Researcher: The site on this cupin 2 conserved barrel domain protein from Paraburkholderia atlantica is mostly loop, with charged groups among greasy patches. How can a helical minibinder cover those patches while satisfying the polar groups?

The target is: MSNLTHDARATVIKVRPEREMATMQRLPYFVGISARTAGTTSLSMYMVVVPPGGHAEPHYHADYETAIYMLEGRIETRYGPGLRESVITGPGDFLFIPPGVPHQPFNLDANAAARAIVARNQANEHERVVPYDPSVDA

The starting binder is: MKTKAEKVNDLILQFYDSFDDFLDKYLPDLTDEEYDKASSLKSNTEEDLFPIFYKTKDPDYTDKDYEESVKYINKQLEKLRALR

Structure prediction before any mutation:
């Protein structure tokens, strides 16, 4: 095993994020594990908060997989061509979004935030987002 | 030949690629303040990129609208390069 170039990551690292990082559409992100915080090369993990009644714009990720674990609240994720498919996830549910699949999350509760853990096979905590126009698949 | 929408989408992707390249090159040496400045540039640019993309779908879209979008994205790329 020849991993000498990774010696800086040879220990256990705890991260407790204290500040949010703003992303597209102002959804608060709390970065946990990333290249910056933990020296990862292949993965990142953060918590996202979707404010009451909040949503993101339609989009997809060309190059990476997204895994989501719901901590609190309920999210409707509309997905697929034309965003015609839908799934609702709540606490304890896992959701997997493959690369290239368009999606749009909605917090349908006007009074409570939703919180989820998001992991990706990308070390950098910054999303790479491709805008999606659902009318092209109507 | 690419449409205006395709050219704008290419520039949007170029911005994301350039930001990832910036982090790959400089992250080990960035101070917290430099990292925060780069992150803020990325976040603020993103908020403008979606309206820019959707404007290309407007039936009244003009060459002027396209030129302003291209100018904006190129300006943001320049700001990114100027961080280091």
């Amino acid at each position: 095993m020849s991993n000498l170039t990774h010696d800086a990551r040879a220990t256990v690292i705890k991260v407790r994020p204290e500040r949010e990082m703003a992303t597209m559409q102002r959804l608060p992100y709390f970065v946990g594990i990333s290249a910056r915080t933990a020296g990862t090369t292949s993965l990142s993990m953060y918590m996202v908060v979707v404010p009451p009644g909040g949503h993101a714009e339609p989009h997809y990720h060309a190059d990476y997989e997204t895994a989501i674990y719901m901590l609190e609240g309920r999210i409707e994720t509309r997905y697929g061509p034309g965003l015609r498919e839908s799934v609702i996830t709540g606490p304890g549910d896992f959701l997997f979004i493959p690369p290239g699949v368009p999606h749009q999350p909605f917090n349908l509760d006007a009074n409570a935030a939703a919180r989820a853990i998001v992991a990706r096979n990308q070390a950098n905590e910054h999303e790479r987002v491709v805008p999606y126009d659902p009318s092209v698949d109507a | 030949m690419k449409t205006k929408a395709e050219k704008v989408n290419d520039l949007i992707l170029q911005f994301y690629d350039s930001f990832d390249d910036f982090l790959d090159k400089y992250l080990p040496d960035l101070t917290d303040e430099e990292y925060d400045k780069a992150s803020s540039l990325k976040s603020n640019t993103e908020e403008d990129l979606f309206p820019i993309f959707y404007k290309t779908k407007d039936p009244d879209y003009t060459d002027k609208d396209y030129e302003e979008s291209v100018k904006y994205i190129n300006k943001q790329l320049e700001k990114l390069r100027a961080l280091r």

Modeller: Every structure and outcome here is computed, not measured. Each design is compared with the parent sequence, the best one so far.

Researcher: Binder Leu13 rests on target Val130, and binder Glu46 grazes target Met24, Glu127 and Val129. With L13W+E46N, which way does predicted binding move?

Modeller: Sharply downward, most likely. No reliable complex emerges. Tryptophan may be too bulky against the valine, but either edit could be responsible.

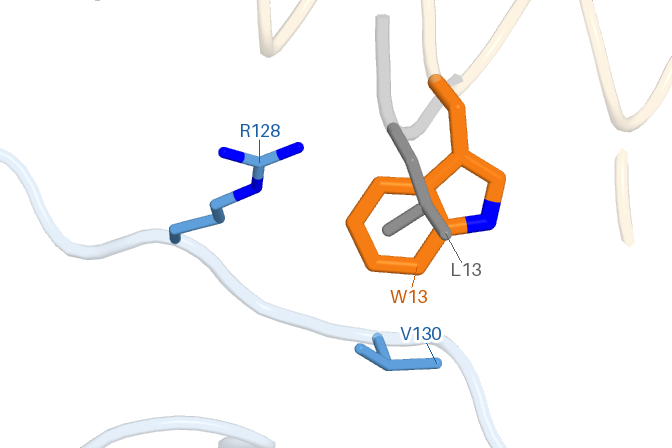
L13W near target Arg128 and Val130, with the old side chain gray, the new one orange and the target blue. In every panel, a dashed line is a polar contact in that particular model; the text follows the consensus of the predictions, so the two can differ.

Researcher: Binder Phe19 lies against target His126. Is F19Y predicted to bind more tightly?

Modeller: No, far less tightly, and its placement becomes uncertain. Only a hydroxyl is added, so I infer that this spot lacks room or a partner for it.

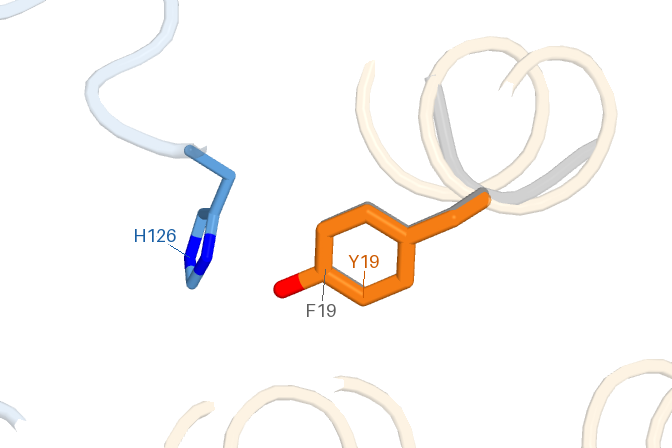
F19Y beside target His126.

Researcher: Binder Asp32 and Glu47 form salt bridges with target Arg36 and Arg26, respectively; binder Asp60 has no lasting contact. Does D32E+E47S+D60E cost predicted affinity?

Modeller: No, it stays about level, and the parent sequence stands. Glu32 only brushes target Arg19, Ser47 brushes target Met24 and Arg26, and Glu60 stays free. Both bridges seem dispensable, perhaps because water competes for such charges.

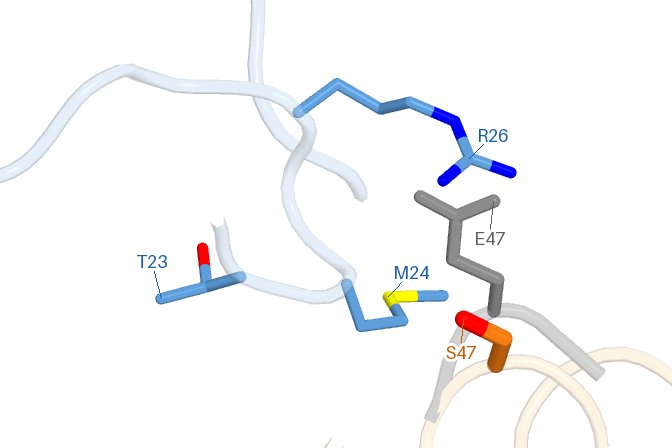
E47S near target Thr23, Met24 and Arg26.

Researcher: Binder Tyr16 covers target Arg128 and Val129. Binder Tyr35 leans on target Arg36 and hydrogen-bonds to Glu125 and His126, while binder Phe53 covers target Pro131 through Asp133. Where does Y16F+Y35K+F53L take predicted binding?

Modeller: Steeply downward, with no dependable pose. Two rings and a further hydroxyl disappear together, so the blame cannot be divided.

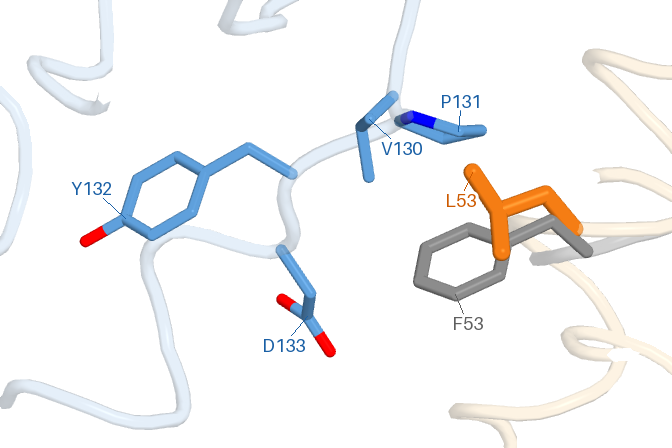
F53L beside target Val130, Pro131, Tyr132 and Asp133.

Researcher: Neither binder Pro28 nor Glu67 keeps contact with the target. Should we expect P28A+E67K to bind more tightly?

Modeller: Yes, the prediction improves, and this becomes the parent sequence. Neither new residue reaches the target, though binder Tyr54 gains a hydrogen bond to target Glu57. Alanine suits a helix better than proline, but the contacts leave the cause unclear.

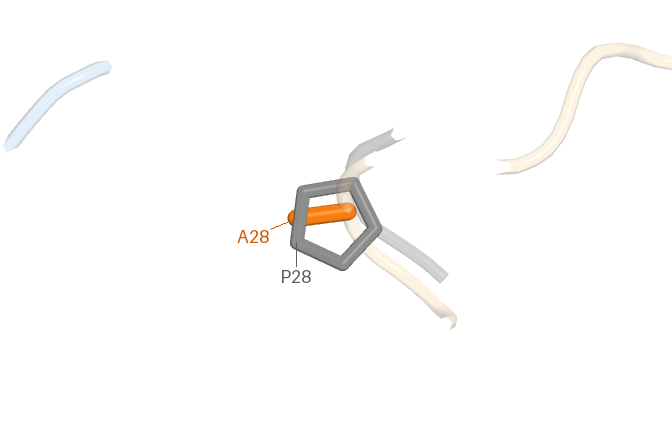
P28A, with no target residue near enough to draw.

Researcher: Binder Ser39 hydrogen-bonds to target His126; binder Asp58 has no stable partner. With S39F+D58N, do we lose predicted affinity?

Modeller: Yes, it falls. Asn58 stays free, while Phe39 presses on target Met21, Glu125 and His126. Binder Tyr35 loses its bond to that histidine, and binder Asp20 trades target Asn124 for His126 and Arg128. The ring may disturb this polar network.

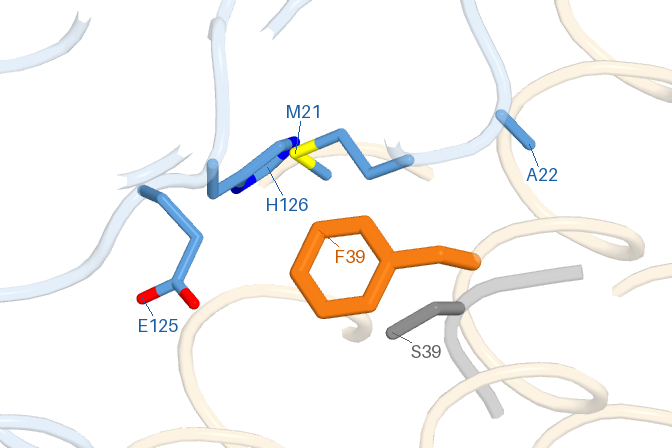
S39F among target Met21, Ala22, Glu125 and His126.

Researcher: Binder Ile12 sits against target Pro131. Which direction does I12V move modelled binding?

Modeller: Strongly upward, so it joins the parent sequence. Val12 still meets the proline. Binder Asn9 now touches target Val130 and bonds to the Pro131 backbone, and binder Tyr16's backbone bonds to target Arg128, although binder Ser39 loses its histidine bond. Removing one carbon probably lets the helix settle closer.

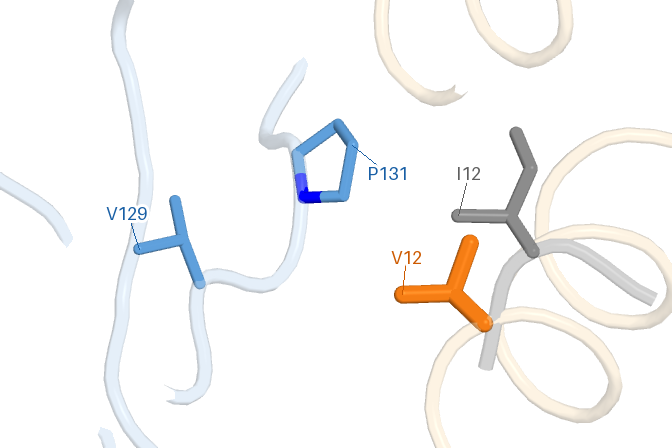
I12V beside target Val129 and Pro131.

Researcher: Binder Ser39 now just skims target Met21 and His126, binder Glu47 pairs with target Arg26, and binder Ile52 makes no regular contact. Is S39F+E47S+I52L a tighter binder in the model?

Modeller: No, much weaker. Phe39 meets target Glu125, Ser47 and Leu52 hold nothing, and binder Asp20 again leaves target Asn124 for His126. That recurrence casts suspicion on the phenylalanine.

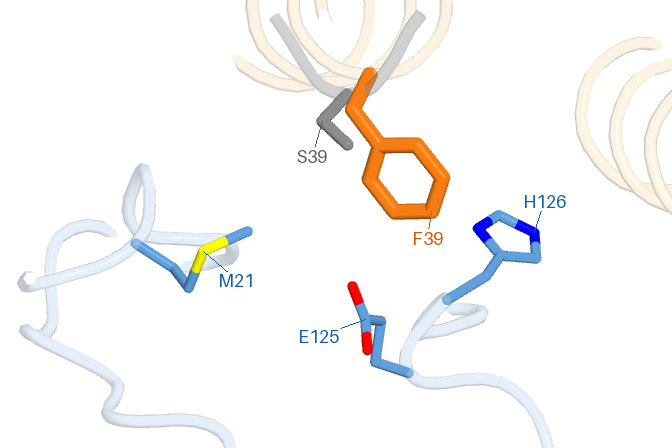
S39F near target Met21, Glu125 and His126.

Researcher: Binder Leu23 touches target Asn124. Binder Lys42 lies along target His126 and bonds to the Glu127 backbone; binder Phe50 nestles among target Met24, Glu57, Val129 and Pro131. Does L23F+K42Q+F50W sacrifice predicted affinity?

Modeller: Yes, a great deal. Phe23 moves onto target His126, which binder Phe19 leaves. Gln42 keeps the histidine but drops the backbone bond, and Trp50 loses target Met24. Crowding is plausible, though no edit is isolated.

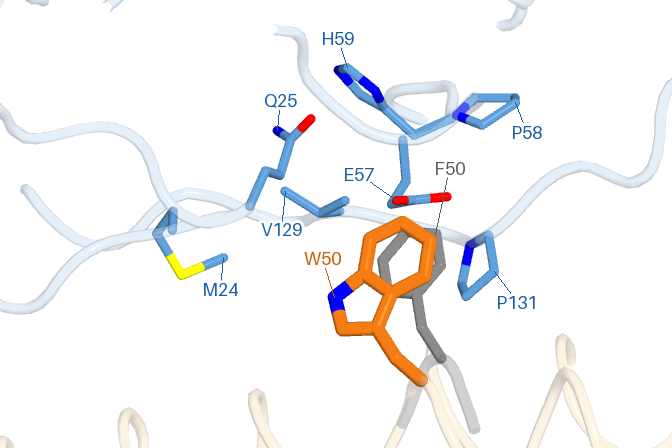
F50W among target Met24, Glu57, Val129 and Pro131.

Researcher: Binder Asp32 and Tyr35 both meet target Arg36, and the tyrosine bonds to target Glu125 and His126. Where would D32E+Y35N send predicted binding?

Modeller: Far downward, without a trustworthy complex. D32E was tolerated in other company, which points toward Asn35, probably too short to span the tyrosine's partners.

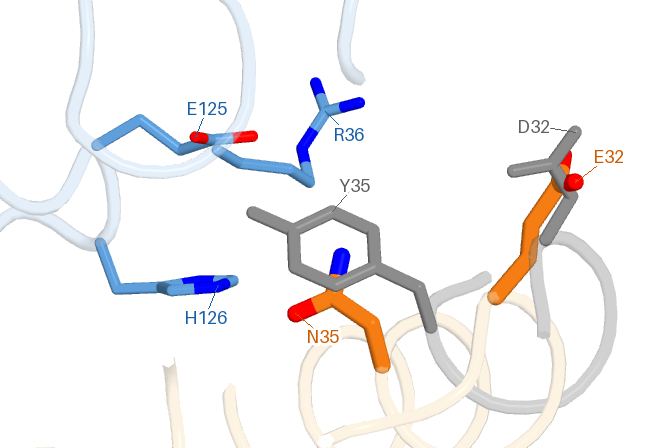
D32E+Y35N near target Arg36, Glu125 and His126.

Researcher: Take S39F alone, where the binder's serine skims target Met21 and His126. Is computed binding tighter?

Modeller: No, far weaker, and no convincing pose remains. Phenylalanine is unfavorable here by itself, consistent with both earlier combinations. The space apparently suits something small.

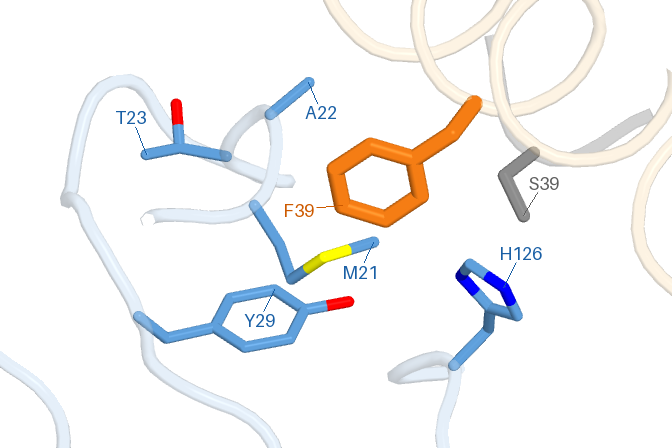
S39F near target Met21, Ala22, Thr23, Tyr29 and His126.

Researcher: Binder Glu47 pairs with target Arg26, while binder Pro51 and Ile52 lack steady partners. Do we lose predicted affinity with E47S+P51E+I52L?

Modeller: No, we gain it, and all three enter the parent sequence. Ser47 grazes target Met24, Glu51 and Leu52 stay off the target, and binder Tyr35 now also rests against target His126. Removing a proline may steady the helix, though that edit is not tested alone.

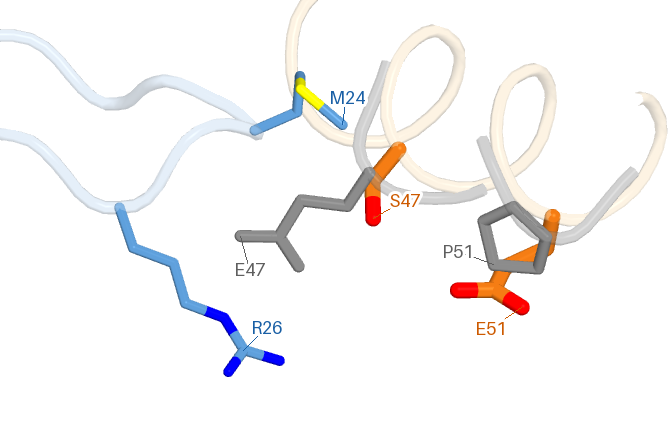
E47S+P51E near target Met24 and Arg26.

Researcher: Binder Val12 touches target Pro131, binder Tyr35 engages target Arg36, Glu125 and His126, and binder Lys57 pairs with target Asp133. Which way does V12A+Y35F+K57R shift the binding prediction?

Modeller: Downward. Arg57 preserves the salt bridge, but Ala12 loses the proline, and Phe35 contacts target Arg36 and Glu125 without either hydrogen bond. Either loss could explain the decline.

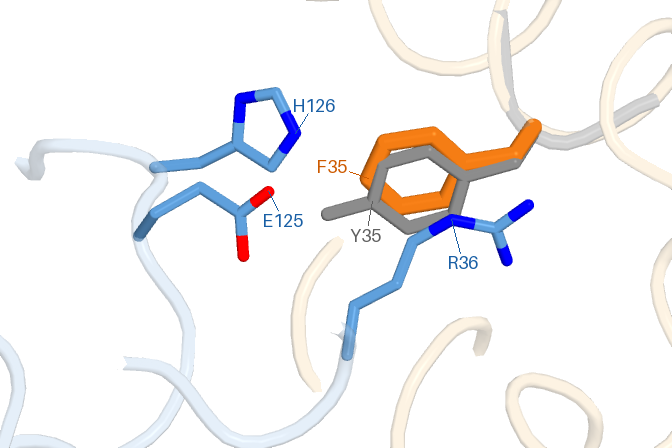
Y35F beside target Arg36, Glu125 and His126.

Researcher: Binder Asp20 bonds to target Asn124 and pairs with Arg128; binder Asp36 pairs with target Arg19. Is D20L+D36P expected to hold more tightly?

Modeller: No, much less tightly, with no credible placement. Leucine cannot replace those polar bonds, and proline may distort the helix; their effects are inseparable here.

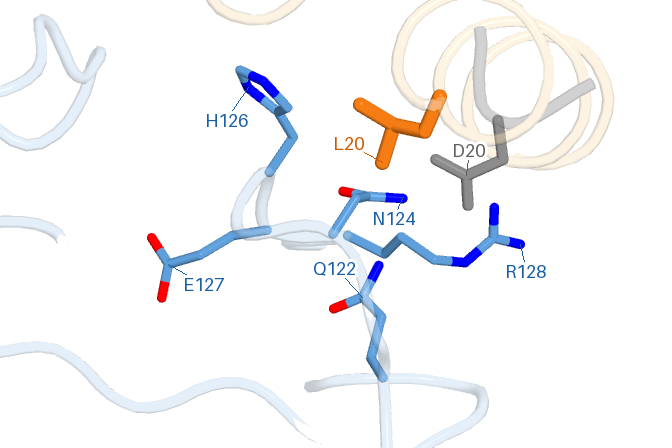
D20L near target Gln122, Asn124, His126 and Arg128.

Researcher: Binder Asp20 holds target Asn124 and Arg128, binder Lys42 holds target His126 and the Glu127 backbone, and binder Glu46 now rests on target Met24. Does D20S+K42Y+E46R reduce predicted affinity?

Modeller: Yes, it drops. Tyr42 and Arg46 both bond to the target's Glu127 backbone, but Ser20 scarcely reaches its partners, and binder Tyr35 loses its bond to target His126. The new contacts seem not to repay the losses.

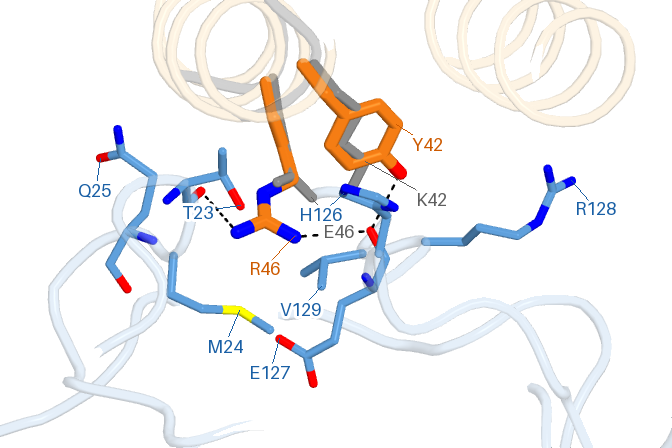
K42Y+E46R near target Met24, His126, Glu127 and Val129.

Researcher: Binder Glu46 lies on target Met24, and binder Lys57 forms a salt bridge with target Asp133. How does E46S+K57I move predicted binding?

Modeller: Heavily downward, leaving the pose unresolved. Serine may be too short for the methionine, and isoleucine cannot pair with aspartate; either could matter.

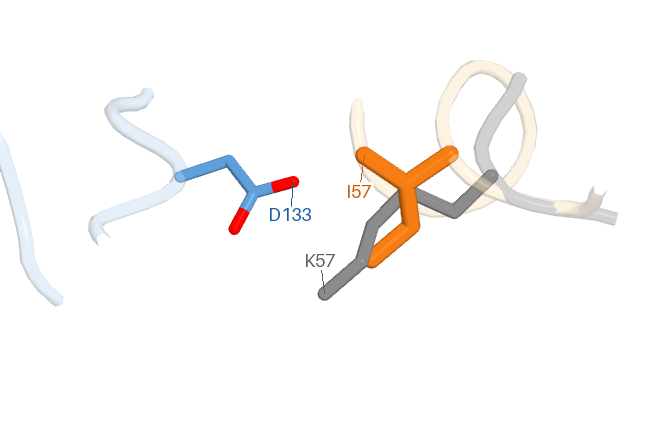
K57I beside target Asp133.

Researcher: Which design comes out best, and what does this target want?

Modeller: The one carrying I12V+P28A+E47S+P51E+I52L+E67K, with a confidently modelled interface and far better predicted binding than the start.

Its sequence is: MKTKAEKVNDLVLQFYDSFDDFLDKYLADLTDEEYDKASSLKSNTESDLFELFYKTKDPDYTDKDYKESVKYINKQLEKLRALR

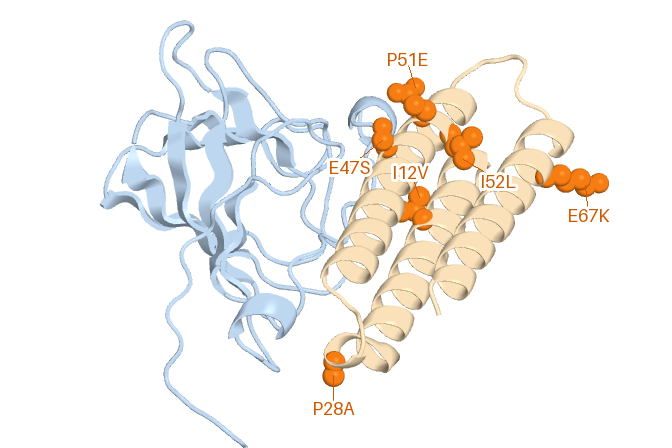
The final complex, with the target pale blue, the binder pale orange and changed side chains as orange spheres.

Modeller: The predictions favor a close fit along the target's stretch from Asn124 to Asp133. Single edits give the firmest guidance: on the binder, valine over isoleucine at 12, phenylalanine over tyrosine at 19, and serine over phenylalanine at 39.

Combined edits suggest keeping binder Leu13, Tyr16, Phe50 and Phe53 over target Val129 through Pro131. They also favor binder Tyr35 bonding to target Glu125 and His126, binder Asp20 facing target Asn124 and Arg128, binder Lys42 reaching the target's Glu127 backbone, and binder Glu46 on target Met24. A positive charge at binder 57 suits target Asp133, whereas the salt bridge to target Arg26 appears expendable.

The models tentatively favor avoiding prolines within the binder's helices, extra bulk at snug positions, and edits that strip the polar network around target His126.